# Nanobody mutations against a bacterial HTH hxlR-type domain-containing protein

The target is a bacterial HTH hxlR-type domain-containing protein.

Target sequence: MAKQTTAKPSSTGGCPLLECLSVIGGAWGPSIIWNLSHGPMRFSELKSSITQVSPKVLTTRLKELEANGVVDRRVLDTSPPSVEYSLNEFGHRLVPAIEAIAKVGMDICAAREAEKETAA

Starting nanobody, numbered sequentially along the chain: EVQLVESGGGLVQPGGSLTLSCAASGFTFSDYITAWYRQAPGKKRELVAGVFGNGRKDYMDSVKGRFTISRDNAKNSVYLQMNSLRAEDTAVYYCAAFSFDPGRPNYWGQGTLVTVSS

Folding the sequences together gives this model.
């Protein structure tokens, strides 16, 4: 049976910018990707590093990132079995993009901080 | 209480060197993007150098080859080695920390003055 490739287009309409933004724009998405850029992590390690995320939200976001082809999930052959998350090749390519956006945001924050100091 | 404290500023002749230090208390630098900004009188505050989570370093064009940013996670500190200083490097230098975690605030130091003059 053929795939359901004729399903309605994604909410992005095929726009490359919107495709990328839909992947990284969900709650905690950039935080997860950034943490995984340091190397593979277990769920508990991610939860500890992203202080405000609930376990339920983290689970949901990891599943979405896996489904979007950004994150790989691996069941390790340990006793007991353990689960490890990592960025795949596409996920690693997102890191420079996220950092470039963050750099612009940092400059916005710097300008606001400078304004507070002149007003003091 | 969270603080970033800069030190190492001062008066130096053109061509000279200075090392700026920034020590963090109340939080862990390794979880943050850490950066040095500078602001000269009447100018916008501008990024000088930054260290991202994967260790990638970034510099403004005018300081490449002259300045080196480094981070010592064990000492919870970030440094800016400034060599071949020029008059245009005169500014107040600020240490800053930024997080991708929306639940964490950004932090700024009080600034340390660097004056490059003969």
């Amino acid at each position: 049976m053929a795939k359901q490739t004729t399903a309605k287009p994604s909410s992005t309409g095929g726009c490359p910018l919107l495709e990328c933004l839909s992947v990284i724009g969900g709650a905690w998405g950039p935080s997860i990707i950034w943490n995984l850029s340091h190397g593979p992590m277990r769920f508990s390690e991610l939860k500890s590093s992203i202080t405000q995320v609930s376990p339920k939200v983290l689970t949901t976001r990891l599943k979405e990132l896996e489904a979007n082809g950004v994150v790989d999930r691996r069941v390790l052959d340990t006793s007991p079995p353990s689960v490890e998350y990592s960025l795949n090749e596409f996920g690693h390519r997102l890191v420079p993009a996220i950092e470039a956006i963050a750099k612009v945001g940092m400059d916005i924050c710097a300008a606001r901080e400078a304004e507070k100091e002149t007003a003091a | 209480e969270v603080q970033l404290v800069e030190s190492g500023g001062g008066l130096v002749q053109p061509g000279g060197s200075l090392t700026l230090s920034c020590a963090a208390s109340g939080f862990t630098f390794s979880d943050y993007i850490t950066a040095w900004y500078r602001q000269a009188p009447g100018k916008k505050r501008e990024l000088v150098a930054g260290v991202f989570g994967n260790g990638r370093k970034d510099y403004m064009d005018s300081v490449k080859g002259r300045f080196t940013i480094s981070r010592d996670n064990a000492k919870n500190s970030v440094y800016l080695q400034m060599n071949s200083l020029r008059a245009e490097d005169t500014a107040v230098y600020y240490c800053a920390a930024f997080s991708f975690d929306p639940g964490r605030p950004n932090y700024w130091g009080q600034g340390t003055l660097v004056t490059v003059s003969s």

All structures and binding outcomes here are computer predictions, not measurements.

## Round 1: N54G and D101N

The backbone of binder Asn54, in CDR2, hydrogen-bonds to target His38, while Asp101, in CDR3, rests on target Ile50 and hydrogen-bonds to Thr51. As far as predicted binding goes, N54G with D101N is neutral, and the starting design stays.

Gly54 only grazes His38, and Asn101 bonds instead to target Asn35 and the Ser49 backbone, perhaps an even exchange of polar partners.

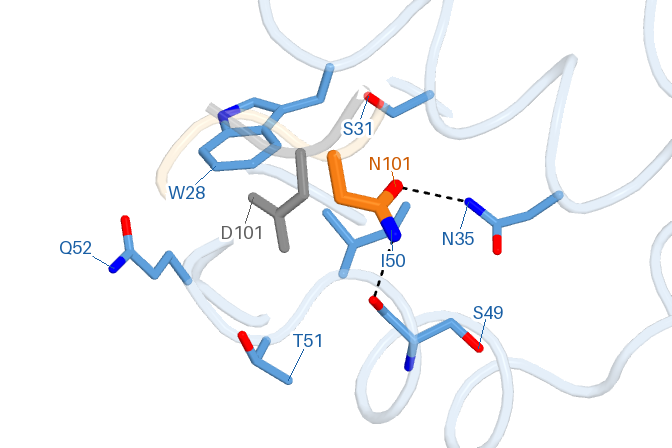
D101N, with the old side chain in gray, the new one in orange and target residues including Asn35, Ser49 and Thr51 in blue. Each close-up shows one of several predicted models, with close polar atoms joined by dashes; the text counts only contacts that most of the models share.

## Round 2: D31K and G55D

Binder Asp31, in CDR1, brushes target Trp34, and Gly55, in CDR2, has no lasting contact. D31K with G55D seems favorable to predicted binding, and both mutations are carried forward.

Lys31 and Asp55 are just as peripheral, so the contacts do not explain the gain.

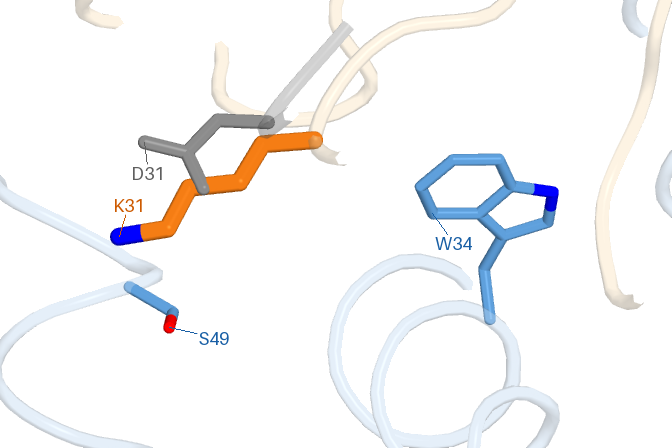
D31K beside target Trp34 and Ser49.

## Round 3: G53P and D58L

In the best design so far, the Gly53 backbone hydrogen-bonds to target Glu99, and Asp58, also in CDR2, forms a salt bridge with target Lys103. With G53P and D58L, predicted binding weakens, and both are dropped.

Pro53 meets target Trp34 but has no amide hydrogen to donate, and Leu58 lies against Lys103 without pairing its charge. Binder Ile33 and Phe52 also lose packing. Either mutation could be responsible.

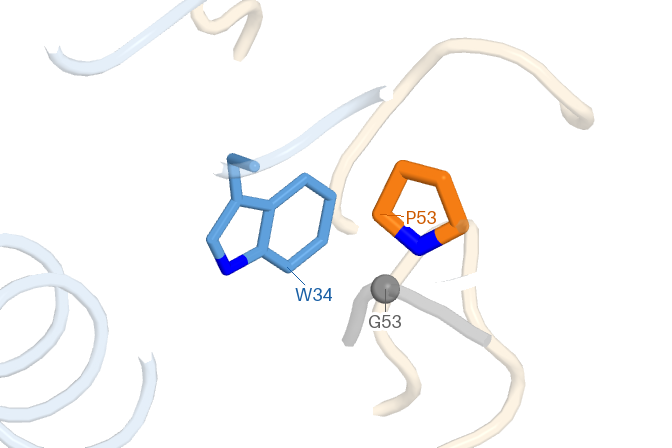
G53P near target Trp34, with the old binder laid onto the new pose.

## Round 4: D101Q

Binder Asp101 still touches target Ile50 and hydrogen-bonds to Thr51. In the D101Q variant, modelled recognition of the target about equals that of the best design so far, so Asp101 stays.

Gln101 keeps the Ile50 contact and bonds to the target's Ser49 backbone. The negative charge appears dispensable when another polar group replaces it.

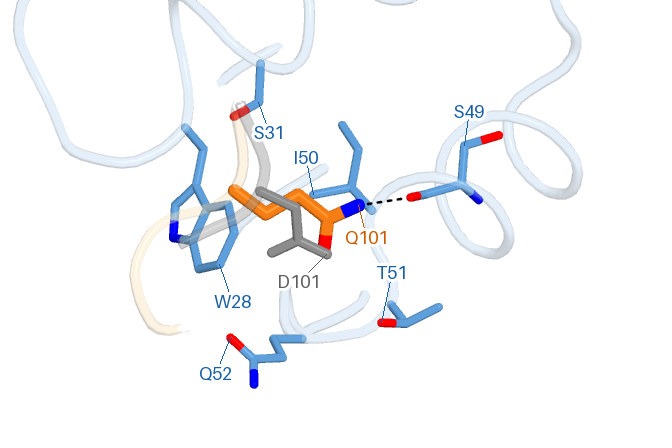
D101Q among target Ser49, Ile50 and Thr51.

## Round 5: R56L

Arg56, in CDR2, forms a salt bridge with Glu99 on a target helix. A look at R56L shows that it impairs predicted binding, and it is not kept.

Leu56, shorter and uncharged, hardly reaches Glu99. As this is the only mutation, the lost charge pair is the likely cause.

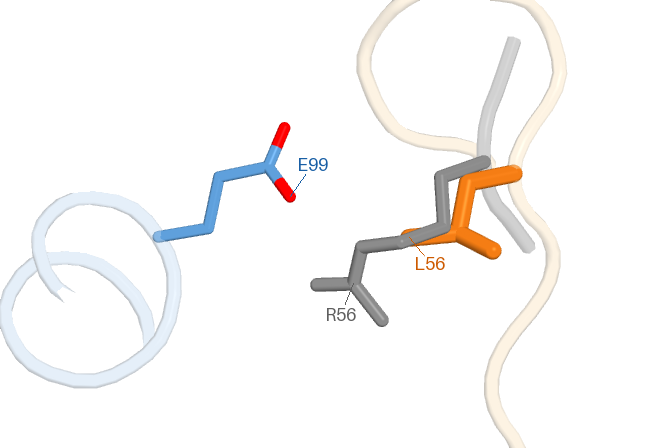
R56L opposite target Glu99.

## Round 6: I33Y and R104Y

Ile33, in CDR1, packs against target Trp34 and Met106, while Arg104, in CDR3, skims target Ser48, Ser49 and Thr51. The predicted effect of I33Y with R104Y is strongly detrimental, and both are discarded.

Tyr33 retains only Met106, and Tyr104 remains marginal. Binder Leu47, Phe52 and Gly53 lose contacts too. A large ring at 33 may crowd the interface, although neither mutation is tested alone.

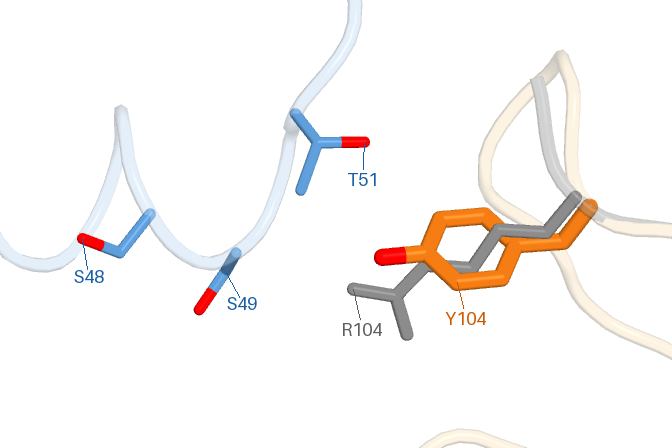
R104Y near target Ser48, Ser49 and Thr51.

## Round 7: G53A, N54R, F100I and D101N

Binder Gly53 bonds to target Glu99, and Asn54 grazes target Ser37 and His38. In CDR3, Phe100 lies against target Trp34, Ile98 and Ala102 with its backbone bonded to Ser31, and Asp101 holds target Ile50 and Thr51. For predicted binding, the four mutations together are beneficial, and all are kept.

Ala53 and Ile100 preserve the backbone bonds, though Ile100 gives up Ile98. Arg54 stays at the fringe, and Asn101 again finds target Asn35 and Ser49. No single mutation can be credited.

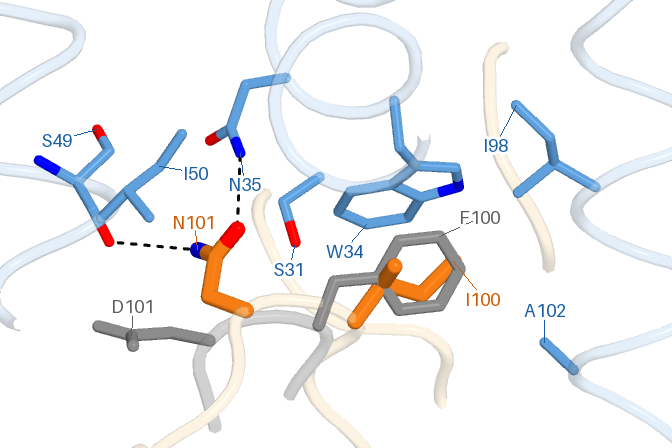
F100I and D101N with target Ser31, Trp34, Asn35, Ser49 and Ala102.

## Round 8: F98L

Binder Phe98, in CDR3, rests on target Met106. Placed in the best design so far, F98L appears unfavorable to computed binding and is dropped.

Leu98 still reaches Met106, but binder Phe52 loses its hold on target Lys103 and Met106. Aromatic rings pair well with methionine, and this one may also support the neighboring packing.

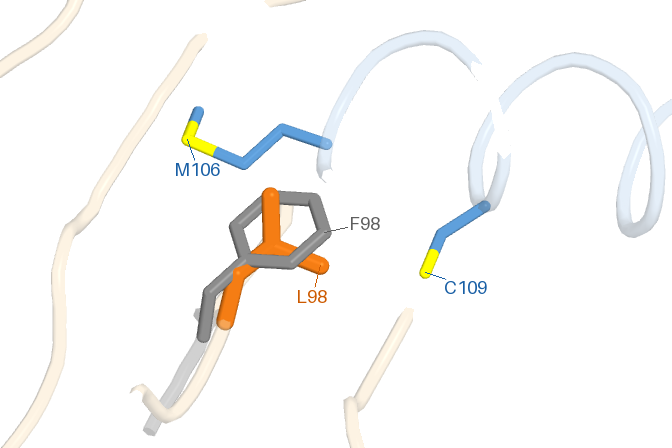
F98L beside target Met106 and Cys109.

## Round 9: R54G

Binder Arg54 makes only glancing contact with target Ser37 and His92. With R54G, predicted binding holds steady, and Arg54 remains.

Gly54 has no stable partner. Removing the whole side chain at no clear cost suggests that it contributes little.

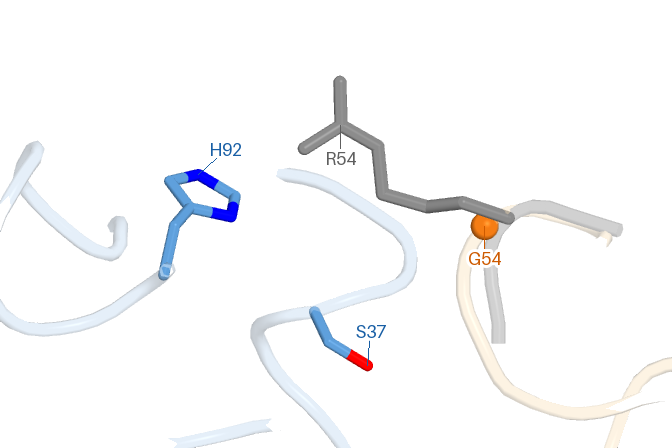
R54G near target Ser37 and His92.

## Round 10: F98Y and P102L

Binder Phe98 contacts target Met106, and Pro102, further along CDR3, sits on target Trp28. In the F98Y and P102L variant, predicted recognition is poorer than in the best design so far, so neither is kept.

Tyr98 adds target Ala102 and Leu102 adds target Ala27. However, binder Tyr37 loses its hydrogen bond to target Asp107, and binder Phe52 leaves Met106. These losses may outweigh the added packing.

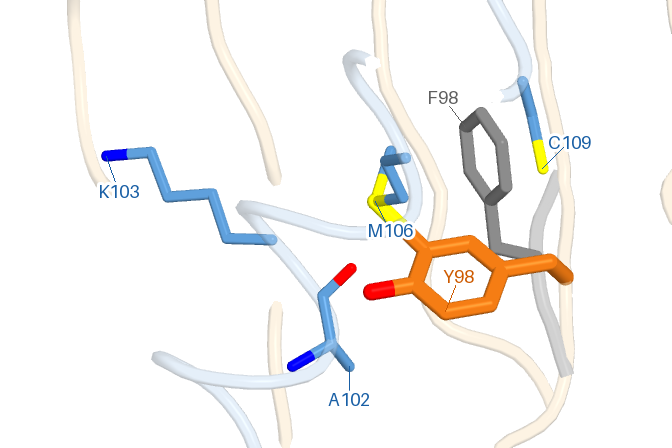
F98Y with target Ala102, Lys103 and Met106.

## Round 11: F52M and N101L

Phe52, in CDR2, spans target Glu99, Lys103 and Met106 along one helix face, and binder Asn101 bonds to target Asn35 and Ser49. F52M with N101L is notable for greatly impairing predicted binding, and both are rejected.

Met52 misses Met106, and Leu101 trades its hydrogen bonds for contact with target Ile50. In the binder framework, Tyr37 loses its bond to the Met106 backbone and Leu47 parts from Lys103. Disturbing two patches at once may explain the size of the drop.

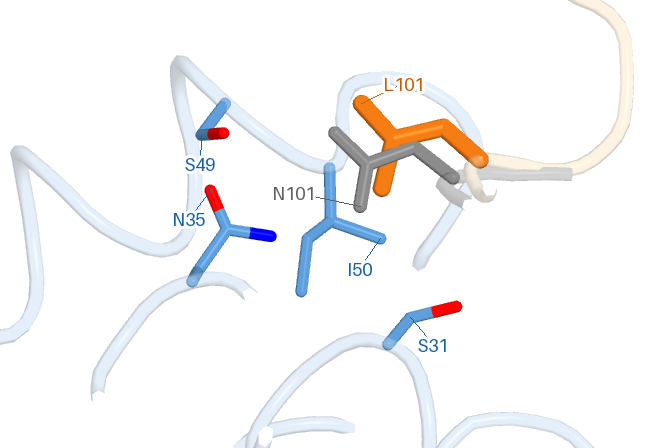
N101L among target Asn35, Ser49 and Ile50.

## Round 12: I100M

Binder Ile100 packs against target Trp34 and Ala102, its backbone bonded to target Ser31. The effect of I100M on predicted binding is favorable, and it joins the best design so far.

Met100 has the same partners, while binder Phe52 loses target Lys103, so the contacts alone do not explain the gain. A flexible, unbranched chain may fit this hydrophobic site more comfortably.

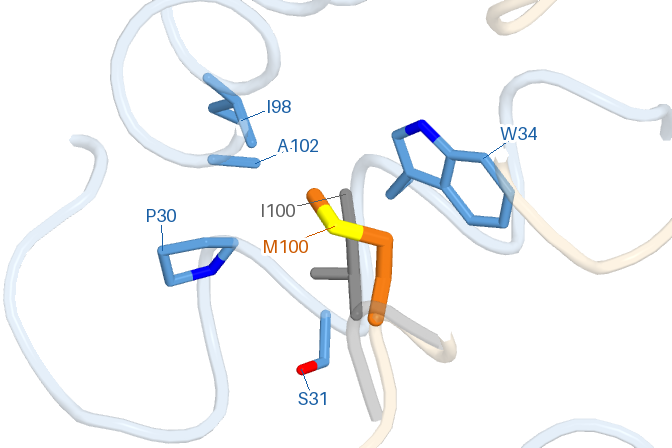
I100M with target Ser31, Trp34, Ile98 and Ala102.

## Round 13: A53K and P102R

Binder Ala53 touches target Trp34 and bonds through its backbone to Glu99, while binder Pro102 sits on target Trp28. In terms of predicted binding, A53K with P102R is highly detrimental, and neither is retained.

Lys53 keeps Trp34 and hydrogen-bonds to target His38, but the Glu99 bond disappears. Arg102 still meets Trp28. Binder Ser30 loses a hydrogen bond to His38, and binder Arg104 its bonds to target Ser48 and Ser49, suggesting that the long side chains displace the loops.

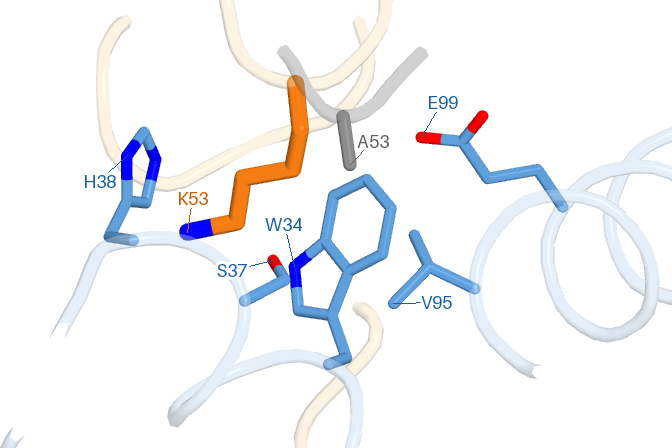
A53K near target Trp34, His38 and Glu99.

## Round 14: F52K and P102F

Binder Phe52 covers target Glu99 and Met106, and Pro102 contacts target Trp28. F52K with P102F seems very unfavorable to modelled binding, and both are dropped.

Phe102 keeps Trp28, but Lys52 touches only Glu99, without a salt bridge. Binder Tyr37 loses its bond to the Met106 backbone, as in round 11, hinting that Phe52 helps seat the framework on this helix.

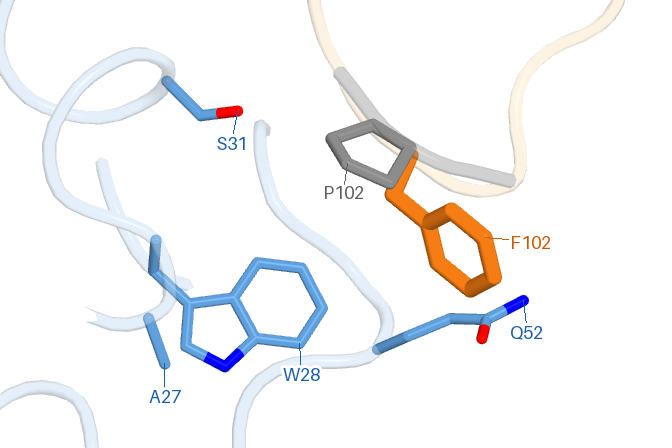
P102F beside target Ala27 and Trp28.

## Round 15: N101H

Binder Asn101 hydrogen-bonds to target Asn35 and the Ser49 backbone. With N101H, binding is expected to weaken, so Asn101 stays.

His101 keeps the Ser49 bond and touches target Ile50 but loses Asn35, and binder Ser30 releases target His38. Glutamine makes similar contacts without penalty in round 4, in a different background, so the rigid ring may matter as much as the missing bond.

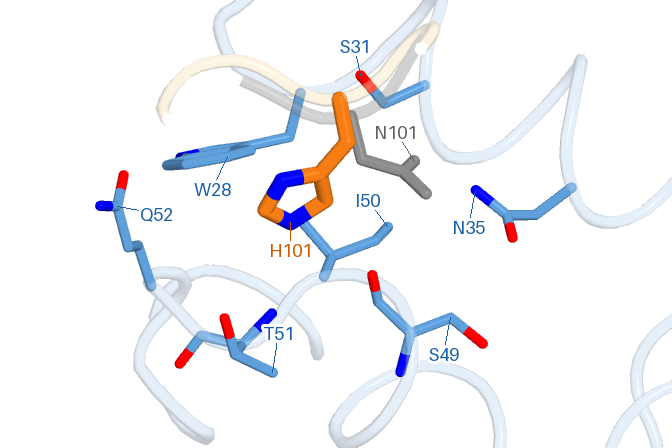
N101H among target Asn35, Ser49 and Ile50.

## Round 16: A53V and N106F

Binder Ala53 contacts target Trp34 and Glu99, and Asn106, in CDR3, brushes target Cys109. In the A53V and N106F variant, predicted recognition is far poorer than in the best design so far, and both are discarded.

Val53 keeps the Glu99 bond but packs against target Ser37, Val95 and Glu99 instead of Trp34, which binder Ile33 also loses. Phe106 settles on Cys109. The branched valine may push the binder off Trp34, though its effect is not isolated.

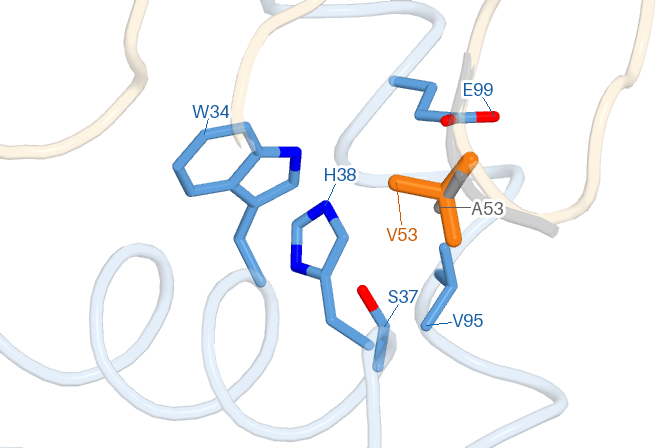
A53V with target Trp34, Ser37, Val95 and Glu99.

## Round 17: A53R, R56Y, F98M and P102K

Binder Ala53 contacts target Trp34 and, like Arg56, engages target Glu99. Binder Phe98 and Pro102 rest on target Met106 and Trp28, respectively. The four mutations are worth noting for sharply impairing predicted binding, and none is kept.

Arg53 takes over the Glu99 salt bridge, while Tyr56 merely leans on that residue. Met98 reaches Met106 and target Cys109, and Lys102 nearly leaves Trp28. The relocated bridge probably cannot offset the lost backbone bond at 53 and the lost Trp28 packing.

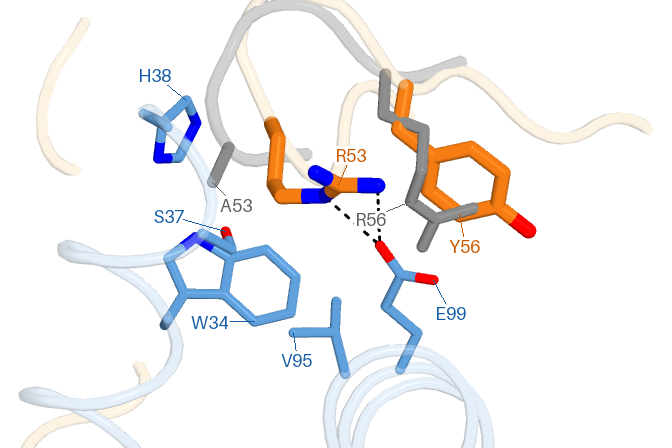
A53R and R56Y near target Trp34, Val95 and Glu99, with the old binder laid onto the new pose.

## Round 18: R104E and P105S

Binder Arg104 hydrogen-bonds to the target backbone at Ser48 and Ser49, and its neighbor Pro105 has no persistent contact. The computed effect of R104E with P105S on binding is favorable, and both are carried forward.

Glu104 only skims target Ser49, Ile50 and Thr51, and Ser105 finds no steady partner. The contacts do not account for the gain, which might reflect altered loop flexibility or charge.

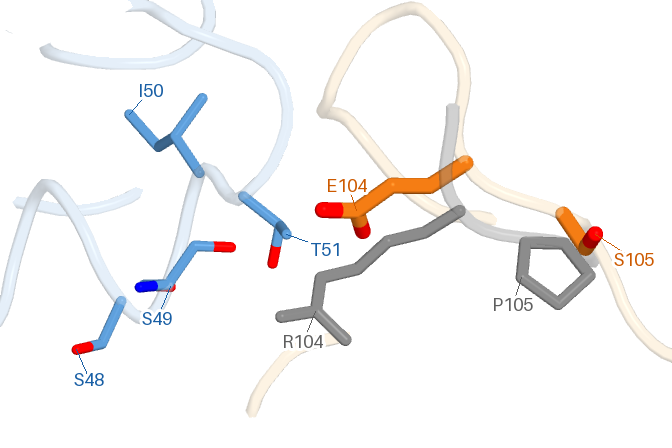
R104E and P105S beside target Ser48, Ser49, Ile50 and Thr51.

## Round 19: K31E and N101P

Binder Lys31 grazes target Trp34 and Ser49, while Asn101 bonds to target Asn35 and Ser49 and touches Ile50. As far as predicted binding goes, K31E with N101P is severely detrimental, and both are dropped.

Glu31 stays marginal, but Pro101 loses those partners and only brushes target Ser31. Binder Pro102 moves from target Trp28 to target Ala102, suggesting that consecutive prolines reshape CDR3. The charge reversal may also contribute.

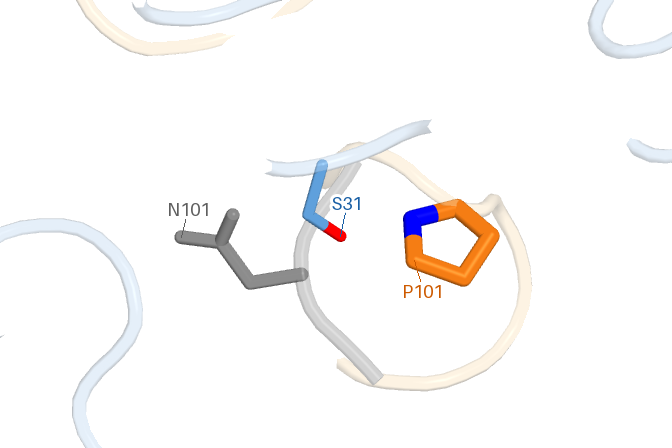
N101P near target Ser31, with the old binder laid onto the new pose.

## The final design and what the target wants

The best design overall comes from round 18 and carries D31K, G53A, N54R, G55D, F100M, D101N, R104E and P105S. It is predicted to bind far better than the starting nanobody, with a confidently modelled interface.

Final sequence: EVQLVESGGGLVQPGGSLTLSCAASGFTFSKYITAWYRQAPGKKRELVAGVFARDRKDYMDSVKGRFTISRDNAKNSVYLQMNSLRAEDTAVYYCAAFSMNPGESNYWGQGTLVTVSS

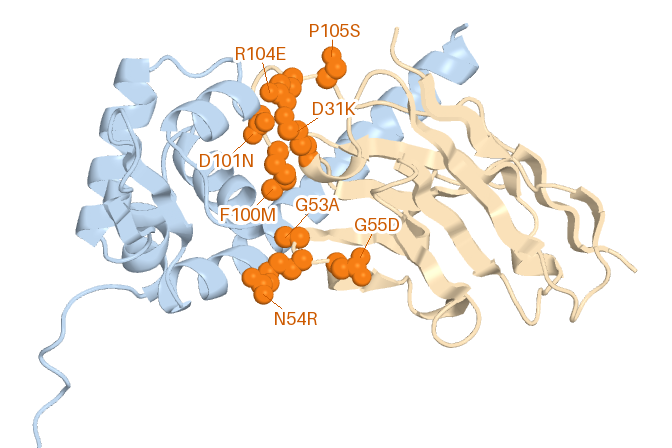
The final complex, with the target in pale blue, the binder in pale orange and side chains that differ from the start as orange spheres.

The predictions favor hydrophobic cover for target Trp34, Ala102 and Met106, supplied by binder Ile33, phenylalanines at 52 and 98, and methionine at 100. Binder Pro102 covers target Trp28. Nearby, binder Arg56 and Asp58 pair with the opposite charges of target Glu99 and Lys103. Framework residues Tyr37, Arg45, Leu47, Tyr94 and Trp108, never mutated here, extend the interface along the target helix from Lys103 to Glu117.

The predictions also favor a small residue at binder position 53 and a compact polar one, such as asparagine, at 101. Position 54 is tolerant, and gains can come from residues with little direct contact.

They disfavor leucine at 56 or 98 and histidine at 101. On the less direct evidence of combined mutations, they also argue against enlarging Ile33 or Ala53, replacing Phe52 or Pro102, and putting leucine or proline at 101, since new contacts often come at the expense of established ones.